# Editing a minibinder against a nitroreductase family protein

The target is a bacterial deazaflavin-dependent oxidoreductase of the nitroreductase family.

Target sequence: MLYDLRVLDASDDNWPISKQYQRLMNTGDSVSIIQRIENLTYKIANPIVKALLRSPLHKIASGSLTLLHFTGRKSGRRFVTPLSYVRKQDTVWLLSAHSTRWWMNLRGSDAVVALEIARTTYTGKARLWETDSTELRDRVRRYLSALPRDAKVYGIKLDNNKIPDESSLIKAAPQLVFVEIQLVS

Starting binder: SAKIFFDKMYNLLIIALEMFANLKKSKITLNKKDKKLLKKLFKAAFKIFRKFEEALGIKLGSKQDFINDLSENKNIDKEEARQILEEMIEFVNE

Co-folded model of the target and the binder:
Amino acid sequence: MLYDLRVLDASDDNWPISKQYQRLMNTGDSVSIIQRIENLTYKIANPIVKALLRSPLHKIASGSLTLLHFTGRKSGRRFVTPLSYVRKQDTVWLLSAHSTRWWMNLRGSDAVVALEIARTTYTGKARLWETDSTELRDRVRRYLSALPRDAKVYGIKLDNNKIPDESSLIKAAPQLVFVEIQLVS
Amino acid sequence: SAKIFFDKMYNLLIIALEMFANLKKSKITLNKKDKKLLKKLFKAAFKIFRKFEEALGIKLGSKQDFINDLSENKNIDKEEARQILEEMIEFVNE
């Protein structure tokens, strides 16, 4: 059923996302089209996920999705973005790739950020690992054992016990950024 | 490249499927507004994934792939994961 969405298309006649994607498919080379589809997808999905996480229905997602508040280092503007997270007591972990660039706004000694988790807002101090190391890899193992669905995004294979395959982890590690946020209650 | 983007779009569908699994486990009764909002969100996830498959002319995933991943991610058996996926599809098509 997921593989065949043709049944769903008939119900979307006036939804602007269909027209926007059709224009993208008509205009460019494959690399440009892929980037445009990704940008449009997040432009549409993020407001919906933000609304869900701020509503009484948040419980279906708030166990593994947070809203990160940060200030853009170039623009000075404030941004709010949905991200997958793992929480251990007062410590929050985020995993990303270098290519996503949002993590660059958290550079600096113990950068202060805000997180909305389950409709409660926390302030925290962020620390980054942006370079491959034993410490980075240990943190990534713990993150993916707690949130296995993210492994595929980074090309990391897990065994039946949710332990990352070492070869795939080593291959992925140079492209990873790990963020640890210590919450201040 | 295209594989990185596919894996991101696949991850969005897995997230949506896990949200539905959490909804079923929570036994939350949806009001009419929330039901409509969730249907729109889940329909959007399916449509984006399908449009990406069309753009690239390739098959990116199967029903069984999502069943297997939900089973592994939530530590539930494959028959339970299959039932959750089928209920989500039915929910979207109501």
């Amino acid at each position: 059923m997921l593989y065949d969405l043709r049944v769903l298309d008939a119900s979307d006649d006036n939804w602007p996302i269909s027209k926007q994607y059709q224009r993208l498919m008509n205009t460019g080379d494959s690399v440009s089209i892929i980037q445009r589809i990704e940008n449009l997808t997040y432009k549409i999905a993020n407001p919906i996920v933000k609304a869900l996480l701020r509503s009484p229905l948040h419980k279906i997602a708030s166990g593994s999705l947070t809203l990160l508040h940060f200030t853009g280092r170039k623009s000075g503007r404030r941004f709010v973005t949905p991200l997958s997270y793992v929480r251990k007591q007062d410590t929050v972990w985020l995993l990303s790739a270098h290519s996503t660039r949002w993590w660059m706004n958290l550079r600096g000694s113990d950068a202060v950020v805000a997180l909305e988790i389950a409709r409660t807002t926390y302030t925290g101090k962020a620390r980054l690992w942006e370079t491959d190391s034993t410490e980075l890899r240990d943190r990534v193992r713990r993150y993916l054992s707690a949130l296995p669905r993210d492994a595929k995004v980074y090309g990391i294979k897990l065994d039946n016990n949710k332990i990352p395959d070492e070869s795939s982890l080593i291959k992925a590690a140079p492209q990873l950024v790990f963020v640890e946020i210590q919450l201040v209650s | 490249s295209a594989k990185i983007f596919f894996d991101k779009m696949y991850n969005l569908l897995i997230i949506a499927l896990e949200m539905f699994a959490n909804l079923k486990k929570s036994k939350i009764t949806l009001n009419k507004k929330d039901k409509k909002l969730l249907k729109k969100l889940f329909k959007a996830a399916f449509k984006i994934f399908r449009k990406f498959e069309e753009a690239l002319g390739i098959k990116l995933g199967s029903k069984q792939d999502f069943i297997n991943d939900l089973s592994e991610n939530k530590n539930i058996d494959k028959e339970e994961a299959r039932q959750i996926l089928e209920e989500m599809i039915e929910f979207v098509n109501e």

All structures and outcomes here are computed predictions, not experimental measurements.

## p.Lys43His + p.Asn93Ile

Q: Does this design outperform the running best, the starting binder?

A: No, they are predicted to bind alike. In helix 2, histidine gives up Lys43's packing against target Leu8, which appears dispensable. Position 93, in helix 4, has no lasting target contact either way. Neither edit is kept.

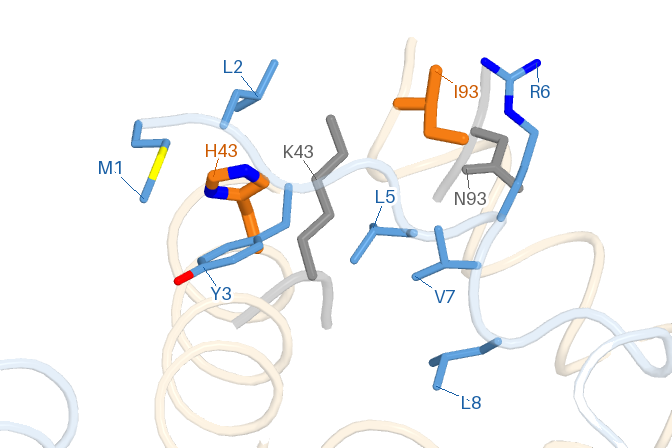
p.Lys43His + p.Asn93Ile near target Tyr3, Leu5 and Leu8, with old side chains gray, new ones orange and target residues blue. Dashes in these pictures mark polar contacts in a single prediction; the description keeps to bonds found in a majority of the models.

## p.Phe5Met + p.Ala44Glu + p.Phe46Trp

Q: How do these edits affect affinity?

A: Predicted affinity is about the same. In helix 1, Met5 preserves packing on target Ile34 and Glu38 and adds Gln35. In helix 2, Glu44 newly reaches target Trp15 and Ile44, while the larger Trp46 extends from target Leu5 to Leu8. The extra contacts bring no evident benefit, and the edits are dropped.

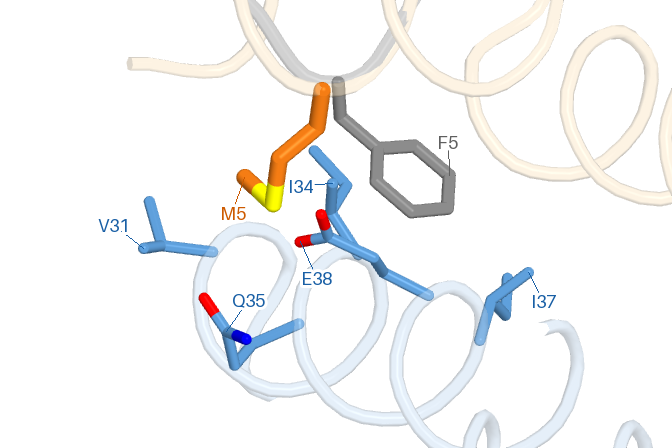
p.Phe5Met beside target Ile34, Gln35 and Glu38.

## p.Lys47Phe + p.Ile89Phe

Q: Should these edits be avoided?

A: Not necessarily; they are predicted to be neutral, though neither is kept. Helix 2 loses Lys47's salt bridge with target Asp9 and its packing on Trp15 and Ser18. Helix 4 loses Ile89's contact with target Leu2. The binder shifts and neither phenylalanine finds a stable partner, suggesting those contacts matter little.

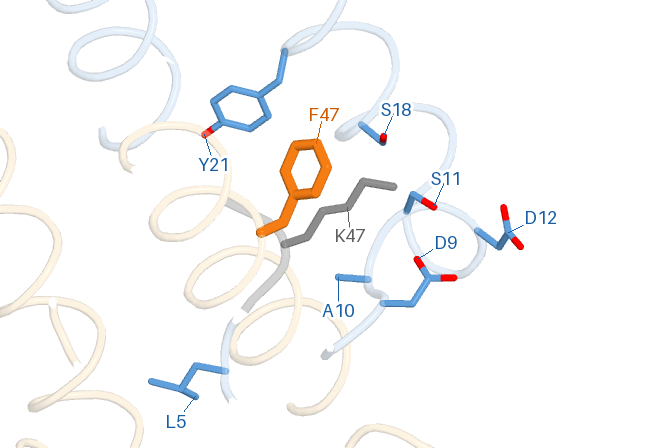
p.Lys47Phe near target Asp9 and Ser18.

## p.Leu30Arg + p.Lys47Asn + p.Val92Ala

Q: Would this design bind more weakly or more strongly than the running best?

A: Probably neither; predicted binding is roughly equal. As the pose shifts, loop position 30 leaves target Leu57, and the shorter Ala92 leaves target Leu8. Asn47 touches target Ile17 in place of lysine's partners, so the salt bridge again seems optional. The running best stands.

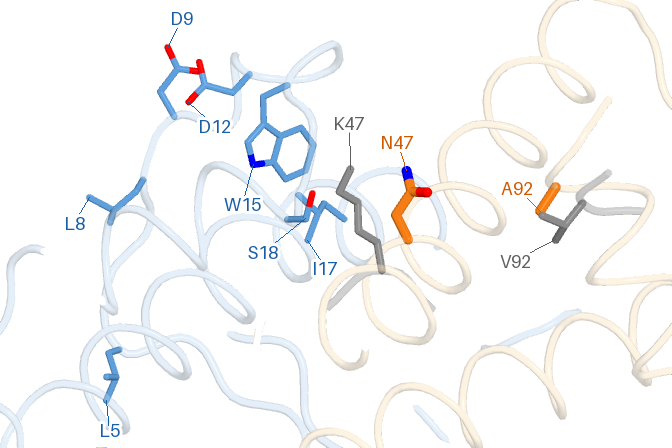
p.Lys47Asn + p.Val92Ala near target Leu8, Asp9 and Ile17.

## p.Asn22Trp + p.Arg50Asp

Q: Are these edits likely to strengthen binding?

A: No, predicted binding is far weaker, and both are discarded. Asn22, in helix 1, packs on target Ile60 and hydrogen-bonds to its backbone; Arg50, in helix 2, lies against target Leu5. The edited binder cannot be placed reliably. Bulky tryptophan may not fit, or aspartate may suit the target's acidic N-terminal stretch poorly.

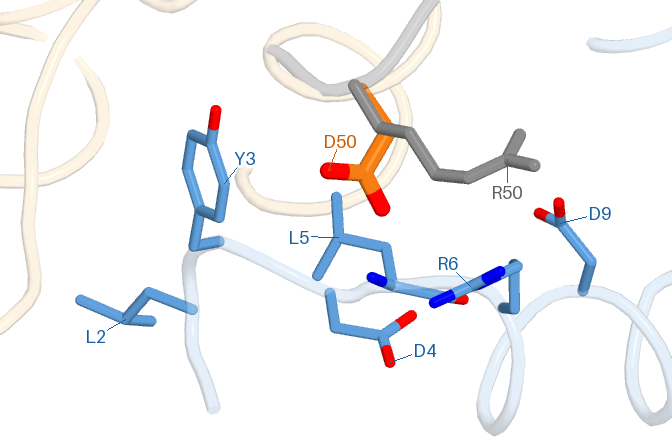
p.Arg50Asp, laid onto the earlier pose, near target Asp4, Leu5 and Asp9.

## p.Asn11Lys + p.Leu38Asp + p.Lys40Arg

Q: Good idea or bad idea for binding?

A: Bad idea; predicted binding drops sharply, so none is kept. Asn11, in helix 1, hydrogen-bonds to target Arg149's backbone and touches Val153. In helix 2, Leu38 packs on target Leu57 and Ile60, while Lys40 has no lasting partner. No dependable pose emerges after editing. A charge against that hydrophobic patch, or the loss of Asn11's bond, could be responsible.

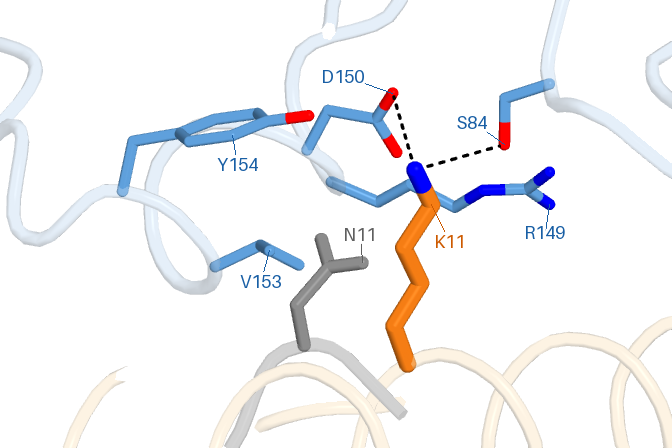
p.Asn11Lys near target Arg149, Asp150 and Val153.

## p.Glu18Asp + p.Lys59His

Q: Does this design outperform the running best?

A: No, their predicted binding is similar. In helix 1, the shorter Asp18 still forms a salt bridge with target Arg149 as the pose shifts, so either acid seems to serve. Loop position 59 stays without a regular partner. The running best is unchanged.

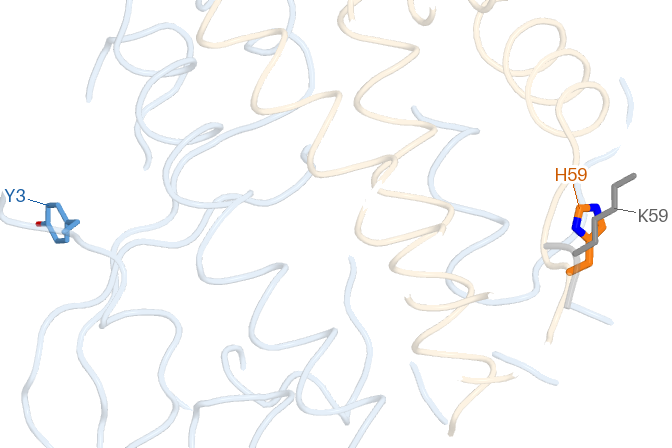
p.Lys59His with target Tyr3.

## p.Glu18Tyr + p.Asn73Met

Q: What do these edits do to affinity?

A: Predicted affinity falls steeply. Uncharged Tyr18 only grazes target Arg149, while Met73, in helix 3, packs on it as asparagine did. The binder moves, and its Glu72 loses a backbone hydrogen bond to target Lys162. Losing the salt bridge is a plausible cause, though not isolated. Both edits are dropped.

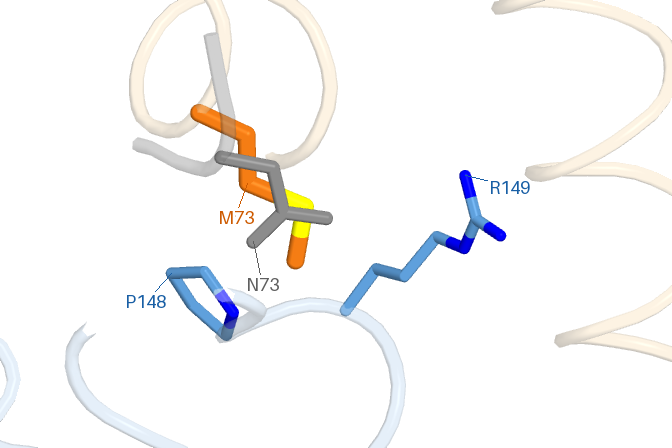
p.Asn73Met beside target Pro148 and Arg149.

## p.Asp34Glu + p.Leu38Pro + p.Lys43Asn

Q: Should these edits be avoided?

A: Together, yes; predicted binding is much weaker, and none is kept. All sit in helix 2. Positions 34 and 38 largely release target Leu57, though Pro38 still touches Ile60, and Asn43 leaves target Leu8. Binder Met19 also loses target Leu52. Proline may distort the helix and loosen this hydrophobic cluster.

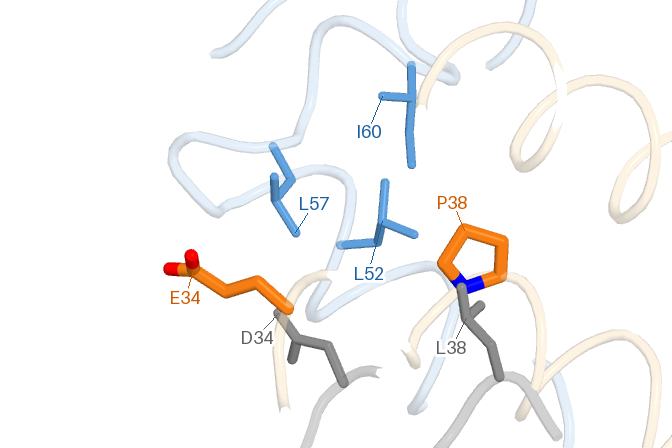
p.Leu38Pro + p.Asp34Glu near target Leu52, Leu57 and Ile60.

## p.Asn22His + p.Leu37Met + p.Leu85Asn

Q: Would this design bind more weakly or more strongly?

A: More weakly, the model predicts. His22 still touches target Ile60, but its hydrogen bond moves to target Lys59's backbone. In helix 2, Met37 packs on target Ala51 and Leu52, where leucine only brushed Ile48. Position 85, in helix 4, stays off the target, but a polar residue there might unsettle the binder's fold. The cause is unresolved, and the edits are dropped.

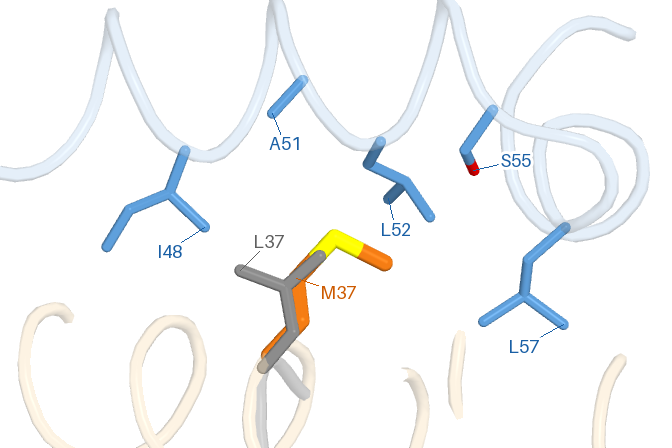
p.Leu37Met, with the old binder laid onto the new pose, near target Ile48, Ala51 and Leu52.

## p.Leu13Met + p.Lys43Arg + p.Lys59Arg

Q: Are these edits likely to strengthen binding?

A: Yes, predicted binding improves, and this design becomes the running best. In a shifted pose, Met13 in helix 1 newly meets target Leu5, and Arg43 trades target Leu8 for Tyr3. Binder Phe46 and Phe49 gain contacts with target Asp4 and Leu5, respectively. Better packing on the target's N-terminal loop may outweigh Arg59's new proximity to like-charged target Arg6.

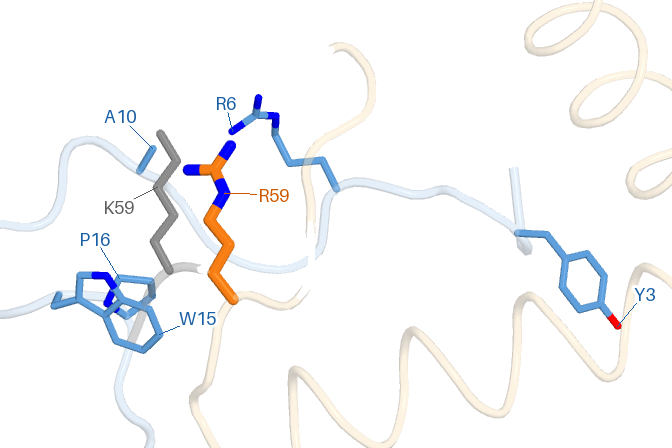
p.Lys59Arg near target Arg6, Trp15 and Pro16.

## p.Arg59Glu + p.Asn75Leu

Q: Good idea or bad idea for binding?

A: Bad idea; predicted binding drops, and neither edit is kept. Glu59 removes the like-charge pairing with target Arg6 but finds no partner. Loop position 75 only skims target Lys162 either way. The binder shifts and its Arg43 and Phe46 lose target Tyr3, which may outweigh any electrostatic relief.

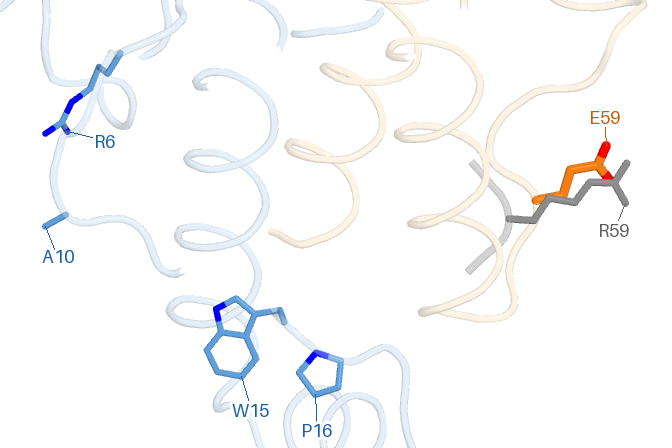
p.Arg59Glu near target Arg6 and Trp15.

## p.Ala55Pro + p.Leu56Tyr

Q: Does this design outperform the running best?

A: No, they are predicted to perform alike. At the end of helix 2, Pro55 brushes target Gln20, where alanine has no lasting contact. Tyr56 exchanges leucine's packing on target Tyr21 for Leu24 and a backbone hydrogen bond with Ser18. The trade appears even and is not carried forward.

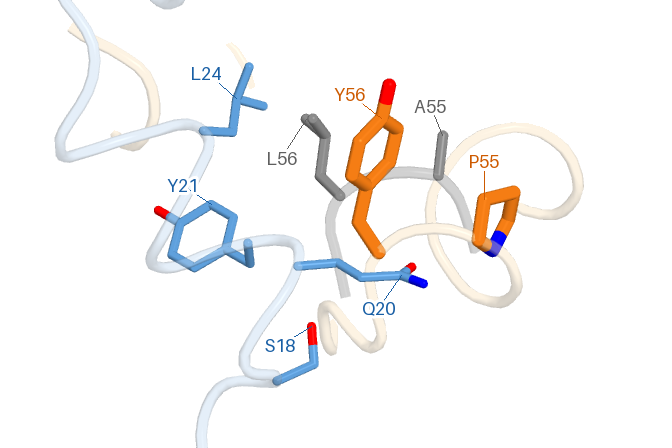
p.Leu56Tyr + p.Ala55Pro near target Ser18, Gln20, Tyr21 and Leu24.

## p.Met9Arg + p.Arg43Val

Q: How do these edits affect affinity?

A: There is no discernible predicted effect. In helix 1, Arg9 replaces packing on target Thr41 with a hydrogen bond and forms a salt bridge with target Glu38. Binder Lys8 loses its own bridge to Glu38, possibly cancelling the gain. Val43 still packs on target Tyr3, so that contact does not require arginine. The running best stands.

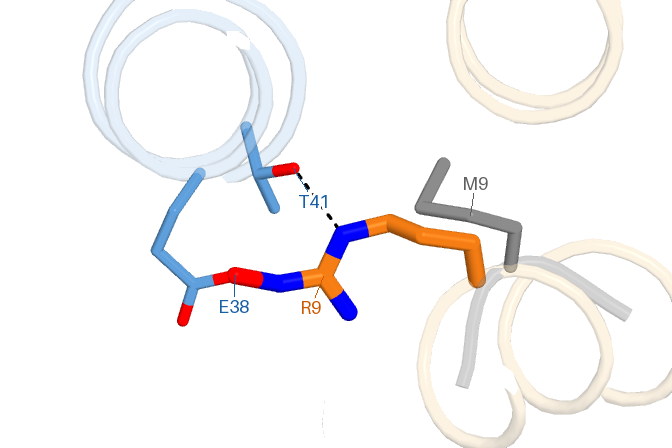
p.Met9Arg beside target Glu38 and Thr41.

## p.Phe5His + p.Glu54Lys

Q: Should these edits be avoided?

A: Not necessarily; predicted binding holds steady, though neither is kept. His5 retains target Ile34, adds Gln35 and hydrogen-bonds to Glu38, so this partly polar site seems to accept varied side chains. Position 54, in helix 2, has no lasting contact with either charge.

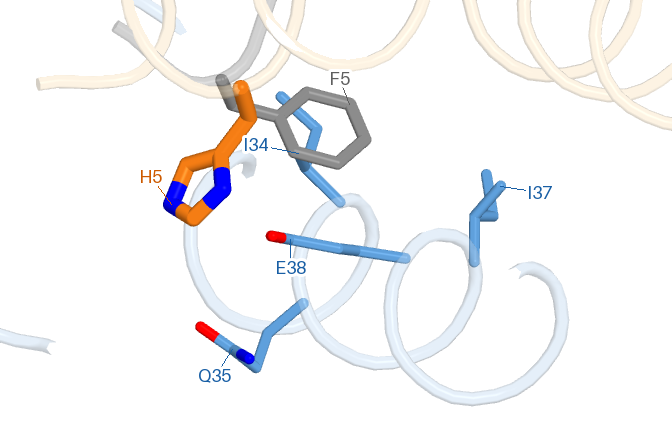
p.Phe5His beside target Ile34, Gln35 and Glu38.

## p.Asp7Leu + p.Ile15Glu + p.Ile58Trp

Q: Would this design bind more weakly or more strongly?

A: Probably neither; predicted binding is about equal. In helix 1, position 7 moves from target Lys152 to Val153. Glu15 adds a salt bridge to its packing on target Arg149 but approaches like-charged Asp150, perhaps offsetting the benefit. In the loop, Trp58 spreads from target Tyr21 onto Gln20 and Leu24. The edits are dropped.

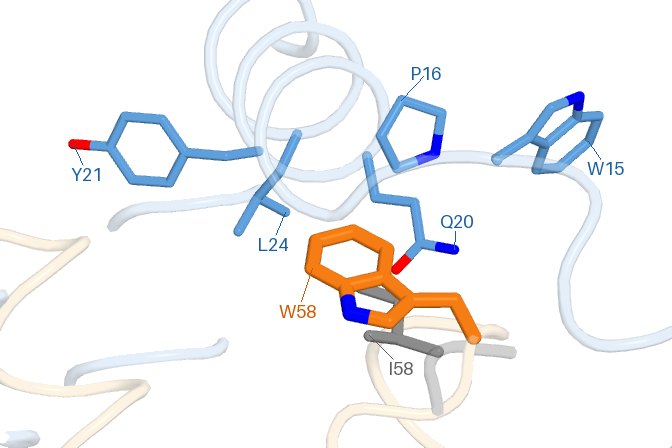
p.Ile58Trp beside target Gln20, Tyr21 and Leu24.

## p.Ala55Glu + p.Leu56Met

Q: Are these edits likely to strengthen binding?

A: Yes, predicted binding improves, and both are kept. Unlike the uninvolved alanine, Glu55 forms a salt bridge with target Arg36, packs on Ile33 and makes a backbone hydrogen bond with Gln20. Flexible Met56 keeps target Tyr21 and adds Ser30 and Ile33. Together they plausibly anchor the end of helix 2, although their separate contributions are unknown.

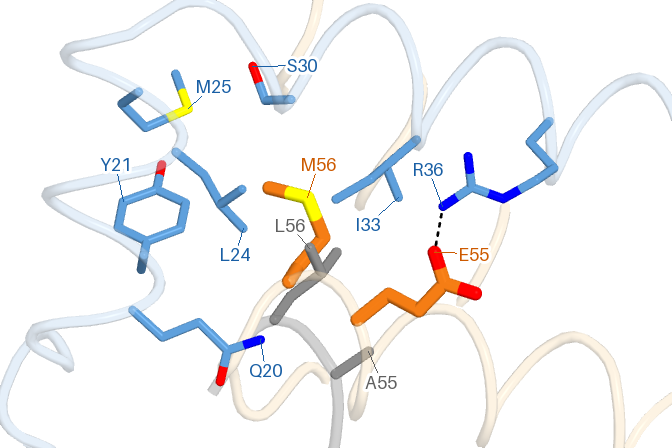
p.Leu56Met + p.Ala55Glu near target Gln20, Tyr21, Ser30, Ile33 and Arg36.

## The resulting binder

The overall best carries p.Leu13Met + p.Lys43Arg + p.Ala55Glu + p.Leu56Met + p.Lys59Arg and is predicted to bind far better than the start. In its confidently modelled interface, Arg59 rests on target Leu8 and Trp15.

Final sequence: SAKIFFDKMYNLMIIALEMFANLKKSKITLNKKDKKLLKKLFRAAFKIFRKFEEEMGIRLGSKQDFINDLSENKNIDKEEARQILEEMIEFVNE

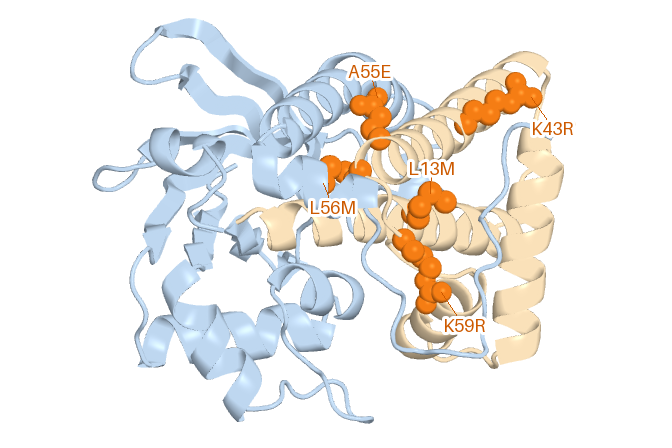
The final complex, with the target pale blue, the binder pale orange and side chains that differ from the start as orange spheres.

## What the target wants

The predictions favor an acid at binder position 18 facing target Arg149, and hydrophobic residues at 19, 23 and 38 against the patch formed by target Leu52, Leu57 and Ile60. They favor keeping Asn11 beside target Val153 and Asn22 bonded to target Ile60's backbone.

The predicted gains come with Glu55 and Met56 reaching target Arg36, Ile33 and Tyr21, and with Met13, Arg43 and Arg59 engaging the target's N-terminal region. Binder positions 5 and 47 appear permissive, and extra contacts alone often bring nothing.

The predictions disfavor designs with aspartate or proline at binder position 38, lysine at 11, tyrosine at 18, tryptophan or histidine at 22, aspartate at 50 or glutamate at 59. Each comes with other edits, so these are cautions about combinations and leave individual blame open.